# An antibody Fv against a DUF3127 domain-containing protein

The Fv covers a largely polar surface of its target, a DUF3127 domain-containing protein. Loops and a helical segment present a mixture of acidic and basic side chains, while the adjoining strands expose a tryptophan among further charged residues.

Target sequence: MEIKGTIKKISATVQISERFRKREFVVEYASNPDYPQPLQFEMVQDRCELLDPFQEGQQVEISFDLRGREWTNPQGQVKYFNTLQAWKLVAEKSSANPAAPKPAKTETGPIPQEQPGWLENETSDDLPF

Starting Fv: VH: QVQLQESGPGLVKPSETLSLTCTVSGFSISKHNYHWVRQAPGKGLEWLGVIYGSGSTIDNTPFTSRLTISVDTSKNQFSLKLSSVTAADTAVYYCARSEEGTIQHWGQGTLVTVSS VL: EIVLTQSPDFQSVTPKEKVTITCRASQSVSKILHWYQQKPDQSPKLLIKHASELLSGIPSRFSGSGSGTDFTLTINSLEAEDAATYYCQQQQDYPTTFGQGTKLEIK

Backbone model:
């Protein structure tokens, strides 16, 4: 599946377990420009570095899969979880400068630590909606 | 142009440790993901594991207890150690680099024979 | 672990013929399936990534198709230099895995 949108946020790569790592990013999708939809995608394993040449605010086309899983809680209730797993990311040609290939070459910093907001995940599976 | 070259002993005794090094030229090793793949004589390709630019690794499940992949950024090298080898570990060993999320650049391979 | 089964294991072919190799995955790998060519005593060479994307420098007689579990590599007019072993690889899930290989020989 493919969509076009504007990158809103790019998170750092996170090692989830000994055998699994991922990198989350948010793209605003707006078929109606007045109602953008902030969609969270993930790149996994070798694909995490596909995000390196991209920046927040850049327009992109995303190739991805819908992934779902079923989980039965201790009360016997079945719950479902969905993931947008991206596997390809391409800049839209209308981008002015190709994402300066490393504008943050200076390791602008360890990044992130001041605002991790993107990490809350399984604990909030009791999501409001 | 990225070039990868495997090096190490071509003969290893049973029960000992197979040790190989891949020397990378053209790029800094810390910027890319690197794989080890082997091929027993007359057999298919077998993925052994990957080391990421961060230094973290994933090993193929049958090898988890015997396999160590490591990196030396100062020498632009990454290494494979496989302990407790048997004749079944006789193979051509390839190092390789990912590009655009796919394994694209391969070393020429080195034959390691496990024999007494 | 995702098992890839190629068919056929071996094929003897006449030059200029169309050749079809299949790869079947034990579960969906989406389009994250790649094809490699390996000639005797050489390293594998990536031909096609993401099921159908031909790498730069690969002859246009090679093509790939498929999604999910069923994939096909096609050589649309076999040349003598295409005699090799062909492998599919999935990279959807780790461990990444290869098919058992398909050896093509010239009659």

All structures and binding effects described here are computed, not measured. Numbering is sequential along each chain. Binder residues are marked VH or VL, and residues without a chain label belong to the target. Each candidate is made from, and compared with, the incumbent, the best design up to that point.

## Around the Gln45–Asp46 loop

The first candidate, VH Tyr52Gln, replaces a CDR-H2 tyrosine that lies against Arg21, Gln45 and Asp46 and hydrogen-bonds to Gln45. It is predicted to bind far worse. No reliable arrangement of the complex emerges, so its contacts are unknown. Glutamine can still form hydrogen bonds, which suggests that the broad aromatic face is the more important loss.

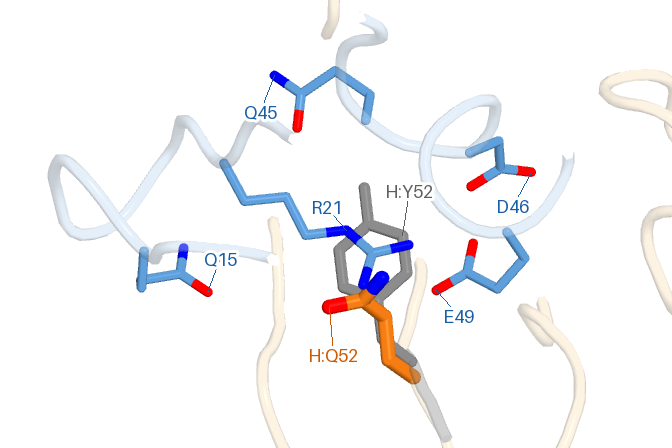
VH Tyr52Gln overlaid on the incumbent's pose, with the old side chain in gray, the new one in orange and target residues, including Arg21, Gln45 and Asp46, in blue. Only one of the repeated predictions is pictured each time, with dashes for its possible hydrogen bonds; the text counts only contacts that most of the models share.

From CDR-L3, VL Tyr94 rests on Gln45 and forms a hydrogen bond with Asp46. The edit VL Tyr94Trp is predicted to destabilize the complex severely, and leaves the Fv without a dependable placement. Tryptophan is larger and has no hydroxyl, so it may be unable to reproduce the tyrosine's polar contact in the same space.

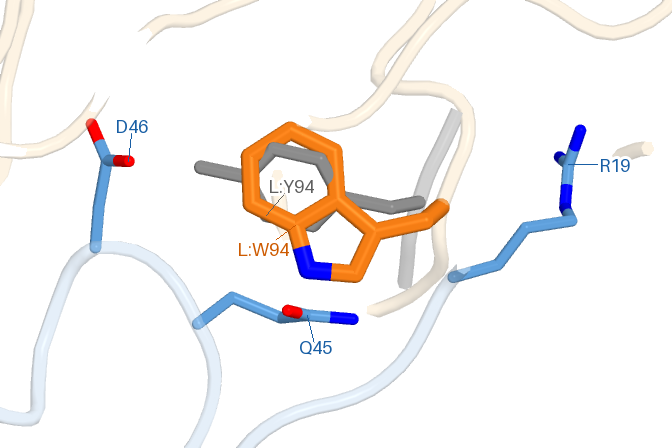
VL Tyr94Trp on the incumbent's pose, beside Arg19, Gln45 and Asp46.

VH His35Arg alters a CDR-H1 residue that also hydrogen-bonds to Asp46. Predicted binding is much worse, with no trustworthy structure to inspect. Although arginine complements aspartate in charge, its long side chain probably fits poorly where a compact histidine already reaches.

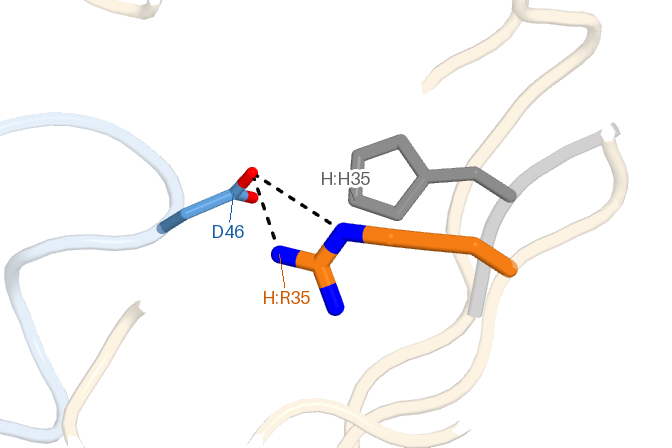
VH His35Arg next to the target's Asp46.

In CDR-H3, VH Gly101Phe adds a ring at a position that only grazes Asp46 and Leu50. The candidate is predicted to bind far worse, and its geometry is uncertain. There may be no room for the ring, or the loop may depend on the backbone freedom of glycine.

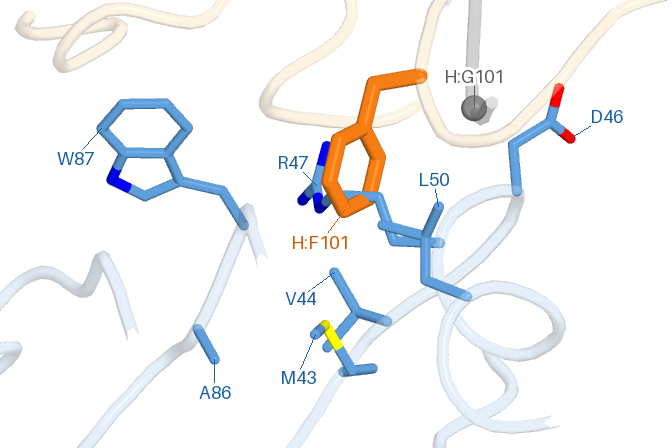
VH Gly101Phe on the incumbent's pose, among target residues including Asp46, Arg47, Leu50 and Trp87.

## The strand face and neighbouring loops

VL Ser30Thr adds a methyl group to the CDR-L1 serine that hydrogen-bonds to Asp65. Small as it is, the edit is predicted to destabilize the complex greatly. No clear binding mode is available to explain this, but branching could turn the hydroxyl away from the carboxylate.

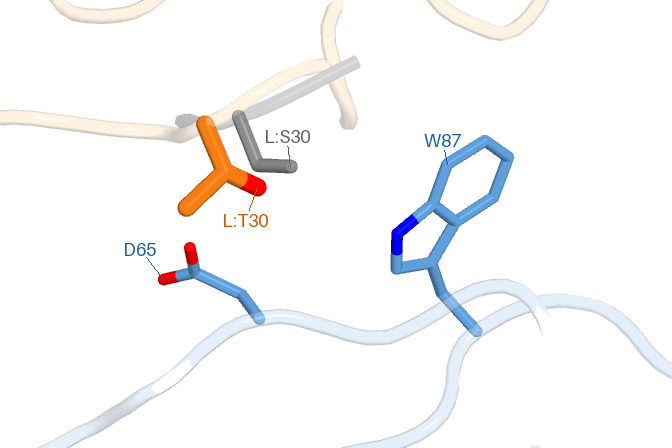
VL Ser30Thr with the target's Asp65 and Trp87.

The next candidate combines VL Lys31Val, at a residue lying against Trp87, with VL Pro95Trp, at one that just brushes Arg19. It is predicted to bind much worse and cannot be placed with any assurance. Valine may fall short of Trp87, and losing the proline may reshape CDR-L3, but the effects cannot be separated.

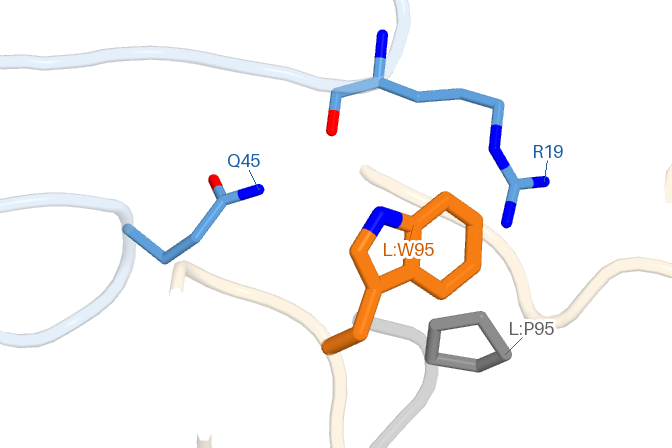
VL Pro95Trp on the incumbent's pose, near Arg19 and Gln45.

VH Tyr52Thr removes the ring that covers Arg21, Gln45 and Asp46, while VL Asp93Tyr replaces an aspartate in marginal contact with Arg67. Together they are predicted to destabilize the complex. The new contacts are unresolved. The result agrees with a need for the VH Tyr52 ring, although the VL edit may also contribute.

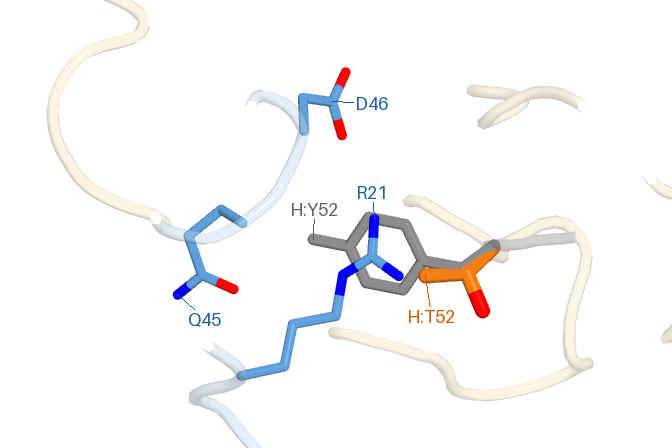
VH Tyr52Thr on the incumbent's pose, facing Arg21, Gln45 and Asp46.

Another candidate pairs VL Ile32Leu, at a residue touching Trp87, with VL Gln92Trp, at one hydrogen-bonded to Gln85. It is predicted to bind better and becomes the incumbent, so both edits are carried forward. VL Leu32 stays against Trp87, while VL Trp92 gives up the hydrogen bond and lies across Asp65 and Arg67. An indole is a good partner for arginine's flat, charged end, which could explain the gain, but neither edit is tested alone.

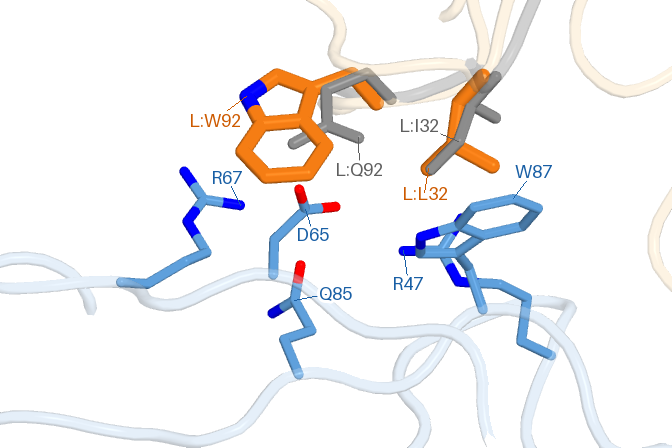
VL Gln92Trp and VL Ile32Leu with Arg47, Asp65, Arg67, Gln85 and Trp87.

## The CDR-H2 edge

VH Ile58Thr puts a smaller, more polar residue where isoleucine leans on Arg19. The edit is predicted to stabilize the complex and joins the incumbent. Threonine touches the same arginine, so the contacts do not explain the improvement. A hydroxyl may simply suit this charged loop better than a wholly hydrocarbon side chain does.

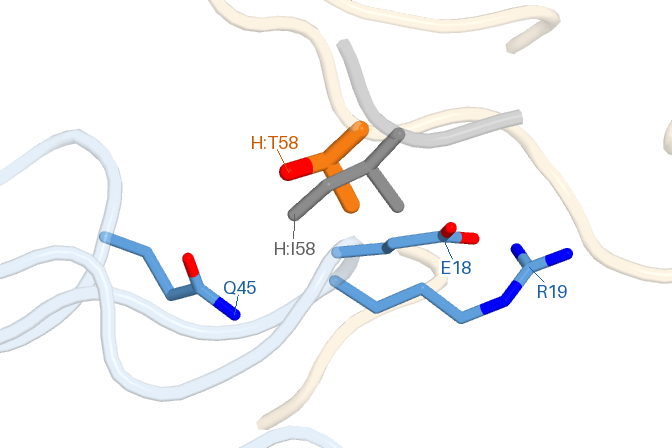
VH Ile58Thr beside Glu18, Arg19 and Gln45.

Nearby, VH Ser56Gly removes a serine that hydrogen-bonds to Gln15. Predicted binding is essentially unchanged, and the incumbent keeps its serine. Glycine makes no persistent contact with the target, suggesting that this peripheral bond contributes little.

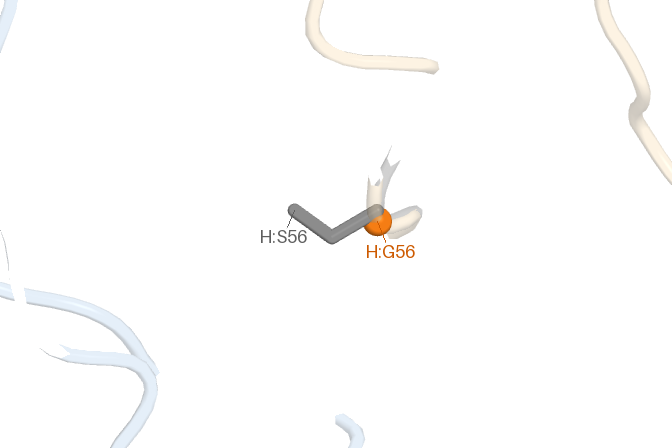
VH Ser56Gly, with the incumbent overlaid on the candidate's pose and no target residue near enough to draw.

## CDR-L3 and its surroundings

VH Tyr52Thr now appears with VL Asp93Trp. In the current incumbent, VH Tyr52 contacts Arg21 and Gln45, hydrogen-bonding to the latter, and VL Asp93 forms a salt bridge with Arg67. The pair is predicted to destabilize the complex strongly, and yields no credible pose. Removal of the ring, the salt bridge or both could be responsible.

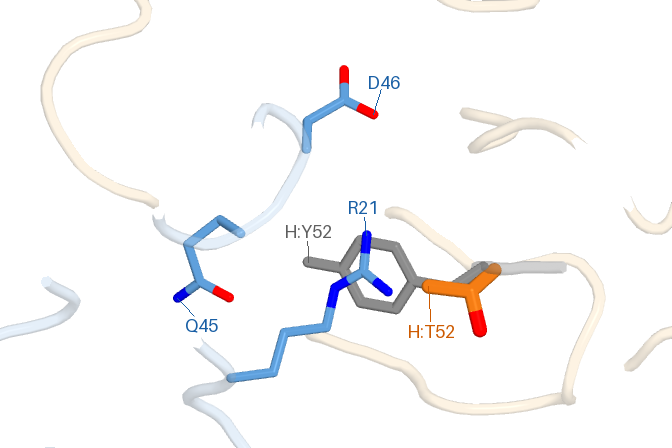
VH Tyr52Thr overlaid on the incumbent's pose, with Arg21, Gln45 and Asp46.

VL Asp93Arg, made alone, reverses the charge of the residue paired with Arg67. This candidate is predicted to bind far worse. Its contacts cannot be assigned, but exchanging an attraction for repulsion between arginines is a plausible cause.

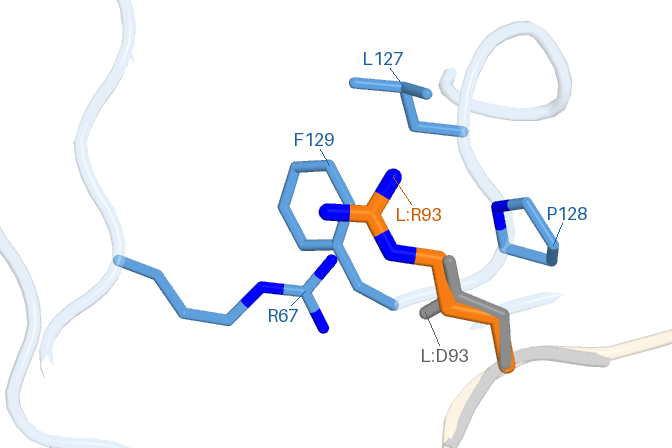
VL Asp93Arg on the incumbent's pose, with Arg67, Leu127, Pro128 and Phe129.

VL Thr96Tyr enlarges a residue that has no lasting contact with the target. Better binding is predicted, and the candidate becomes the incumbent. The tyrosine both presses against Asp46 and hydrogen-bonds to it, probably spanning a gap that threonine cannot.

The surrounding network also rearranges. VH His35 loses its hydrogen bond to Asp46, and VH Tyr52 loses its bond to Gln45 while regaining contact with Asp46. VH Asn33 moves a hydrogen bond from the side chain of Asp46 to its backbone and settles against Glu49. The gain therefore seems to be the net result of several exchanges.

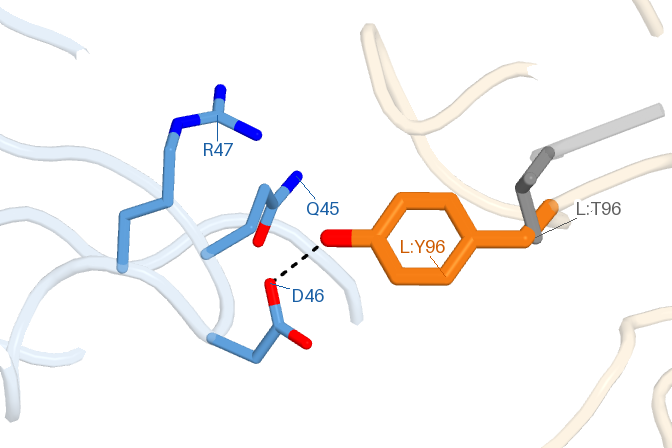
VL Thr96Tyr with Gln45, Asp46 and Arg47.

## The VL and VH flanks

VL Ser30Thr, at the hydrogen-bond partner of Asp65, is next combined with VL His50Phe, at a CDR-L2 residue resting on Trp87. The combination is predicted to bind much worse. VL Phe50 still meets Trp87 and VL Trp92 gains contact with Gln85, but VL Thr30 touches Asp65 without hydrogen-bonding to it. Since the threonine alone is heavily penalized in the starting design, that missing bond is a likely cause; the effect of the phenylalanine remains unknown.

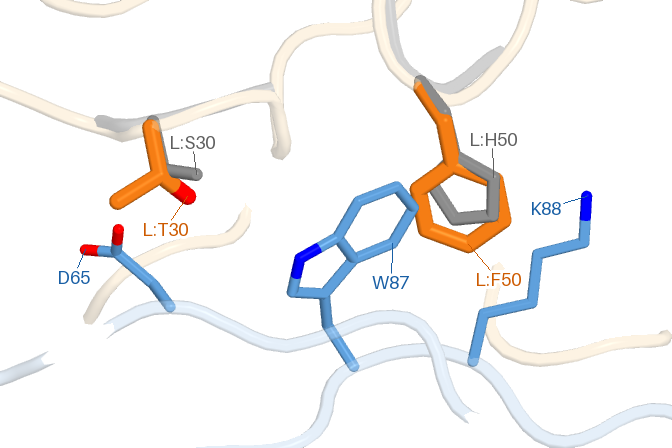
VL Ser30Thr and VL His50Phe with Asp65, Trp87 and Lys88.

VH Asn33Tyr replaces the CDR-H1 residue that hydrogen-bonds to Glu49 and the Asp46 backbone, and the accompanying VH Thr58Asp changes a residue lying against Arg19. These edits are predicted to destabilize the complex severely. The Fv shifts, with VH Tyr33 spreading over Arg21, Gln45, Asp46 and Glu49 and bonding to the Gln45 backbone, and the VH Gly101 backbone bonding to Glu49.

Meanwhile, VH Asp58 makes no sustained contact, VH Asp59 and VH Thr61 lose their hydrogen bonds to Arg19, and VH Tyr52 leaves Asp46. The new ring may lever the Fv away from Arg19, or the added acid may be unfavorable beside VH Asp59. Neither edit can be singled out.

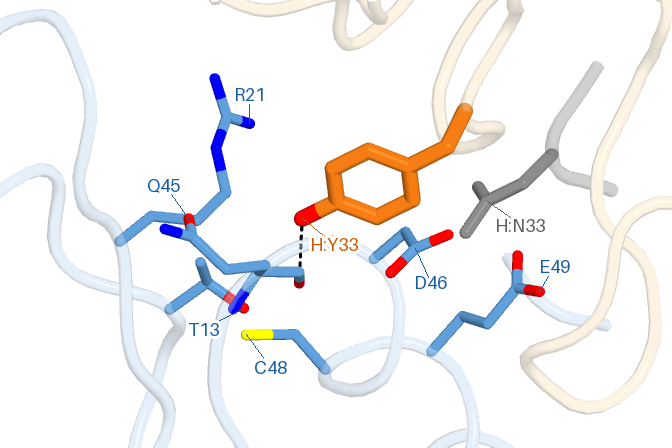
VH Asn33Tyr among target residues including Arg21, Gln45, Asp46 and Glu49.

## The interface as a whole

The highest-ranked design carries VH Ile58Thr, VL Ile32Leu, VL Gln92Trp and VL Thr96Tyr, and is predicted to bind far better than the starting Fv, with a well-defined modelled interface.

Its sequence: VH: QVQLQESGPGLVKPSETLSLTCTVSGFSISKHNYHWVRQAPGKGLEWLGVIYGSGSTTDNTPFTSRLTISVDTSKNQFSLKLSSVTAADTAVYYCARSEEGTIQHWGQGTLVTVSS VL: EIVLTQSPDFQSVTPKEKVTITCRASQSVSKLLHWYQQKPDQSPKLLIKHASELLSGIPSRFSGSGSGTDFTLTINSLEAEDAATYYCQQQWDYPYTFGQGTKLEIK

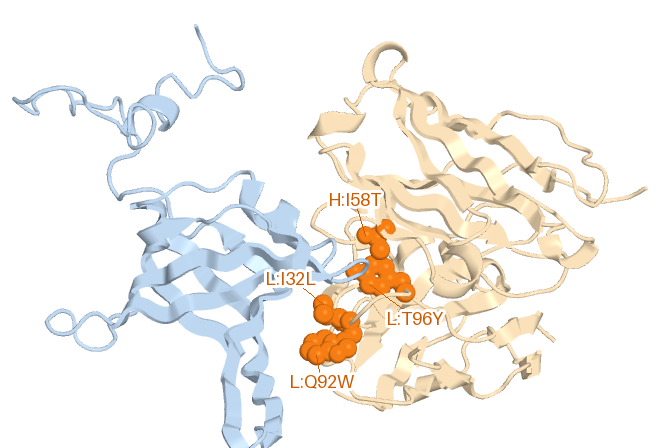
The whole final complex, with the target in pale blue, the Fv in pale orange and side chains that differ from the start as orange spheres.

The predictions favor a binder that surrounds the Gln45–Asp46 loop with tyrosines and neutral hydrogen-bonding groups. VH Tyr52, VL Tyr94 and VL Tyr96 supply the rings, while VH Asn33 and VL Gln91 bond to Asp46 and extend the network to Glu49 and Arg47, respectively.

On the strands, they favor serine at VL 30 for Asp65, and leucine at VL 32 together with tryptophan at VL 92 to cover Trp87 and Arg67. VL Lys31 and VL His50 also flank Trp87, and VL Glu53, never varied, pairs with Lys88. Aspartate remains preferred at VL 93, although in the final model it bonds to Gln45 rather than Arg67. Beside Arg19, threonine is favored at VH 58, with VH Asp59 and the framework residues VH Thr61 and VH Thor64 providing polar partners.

The predictions argue against removing the ring at VH 52, branching at VL 30, arginine at VH 35 or VL 93, tryptophan at VL 94 and phenylalanine at VH 101. Added bulk appears most useful where it reaches available target surface without displacing the rest of the Fv.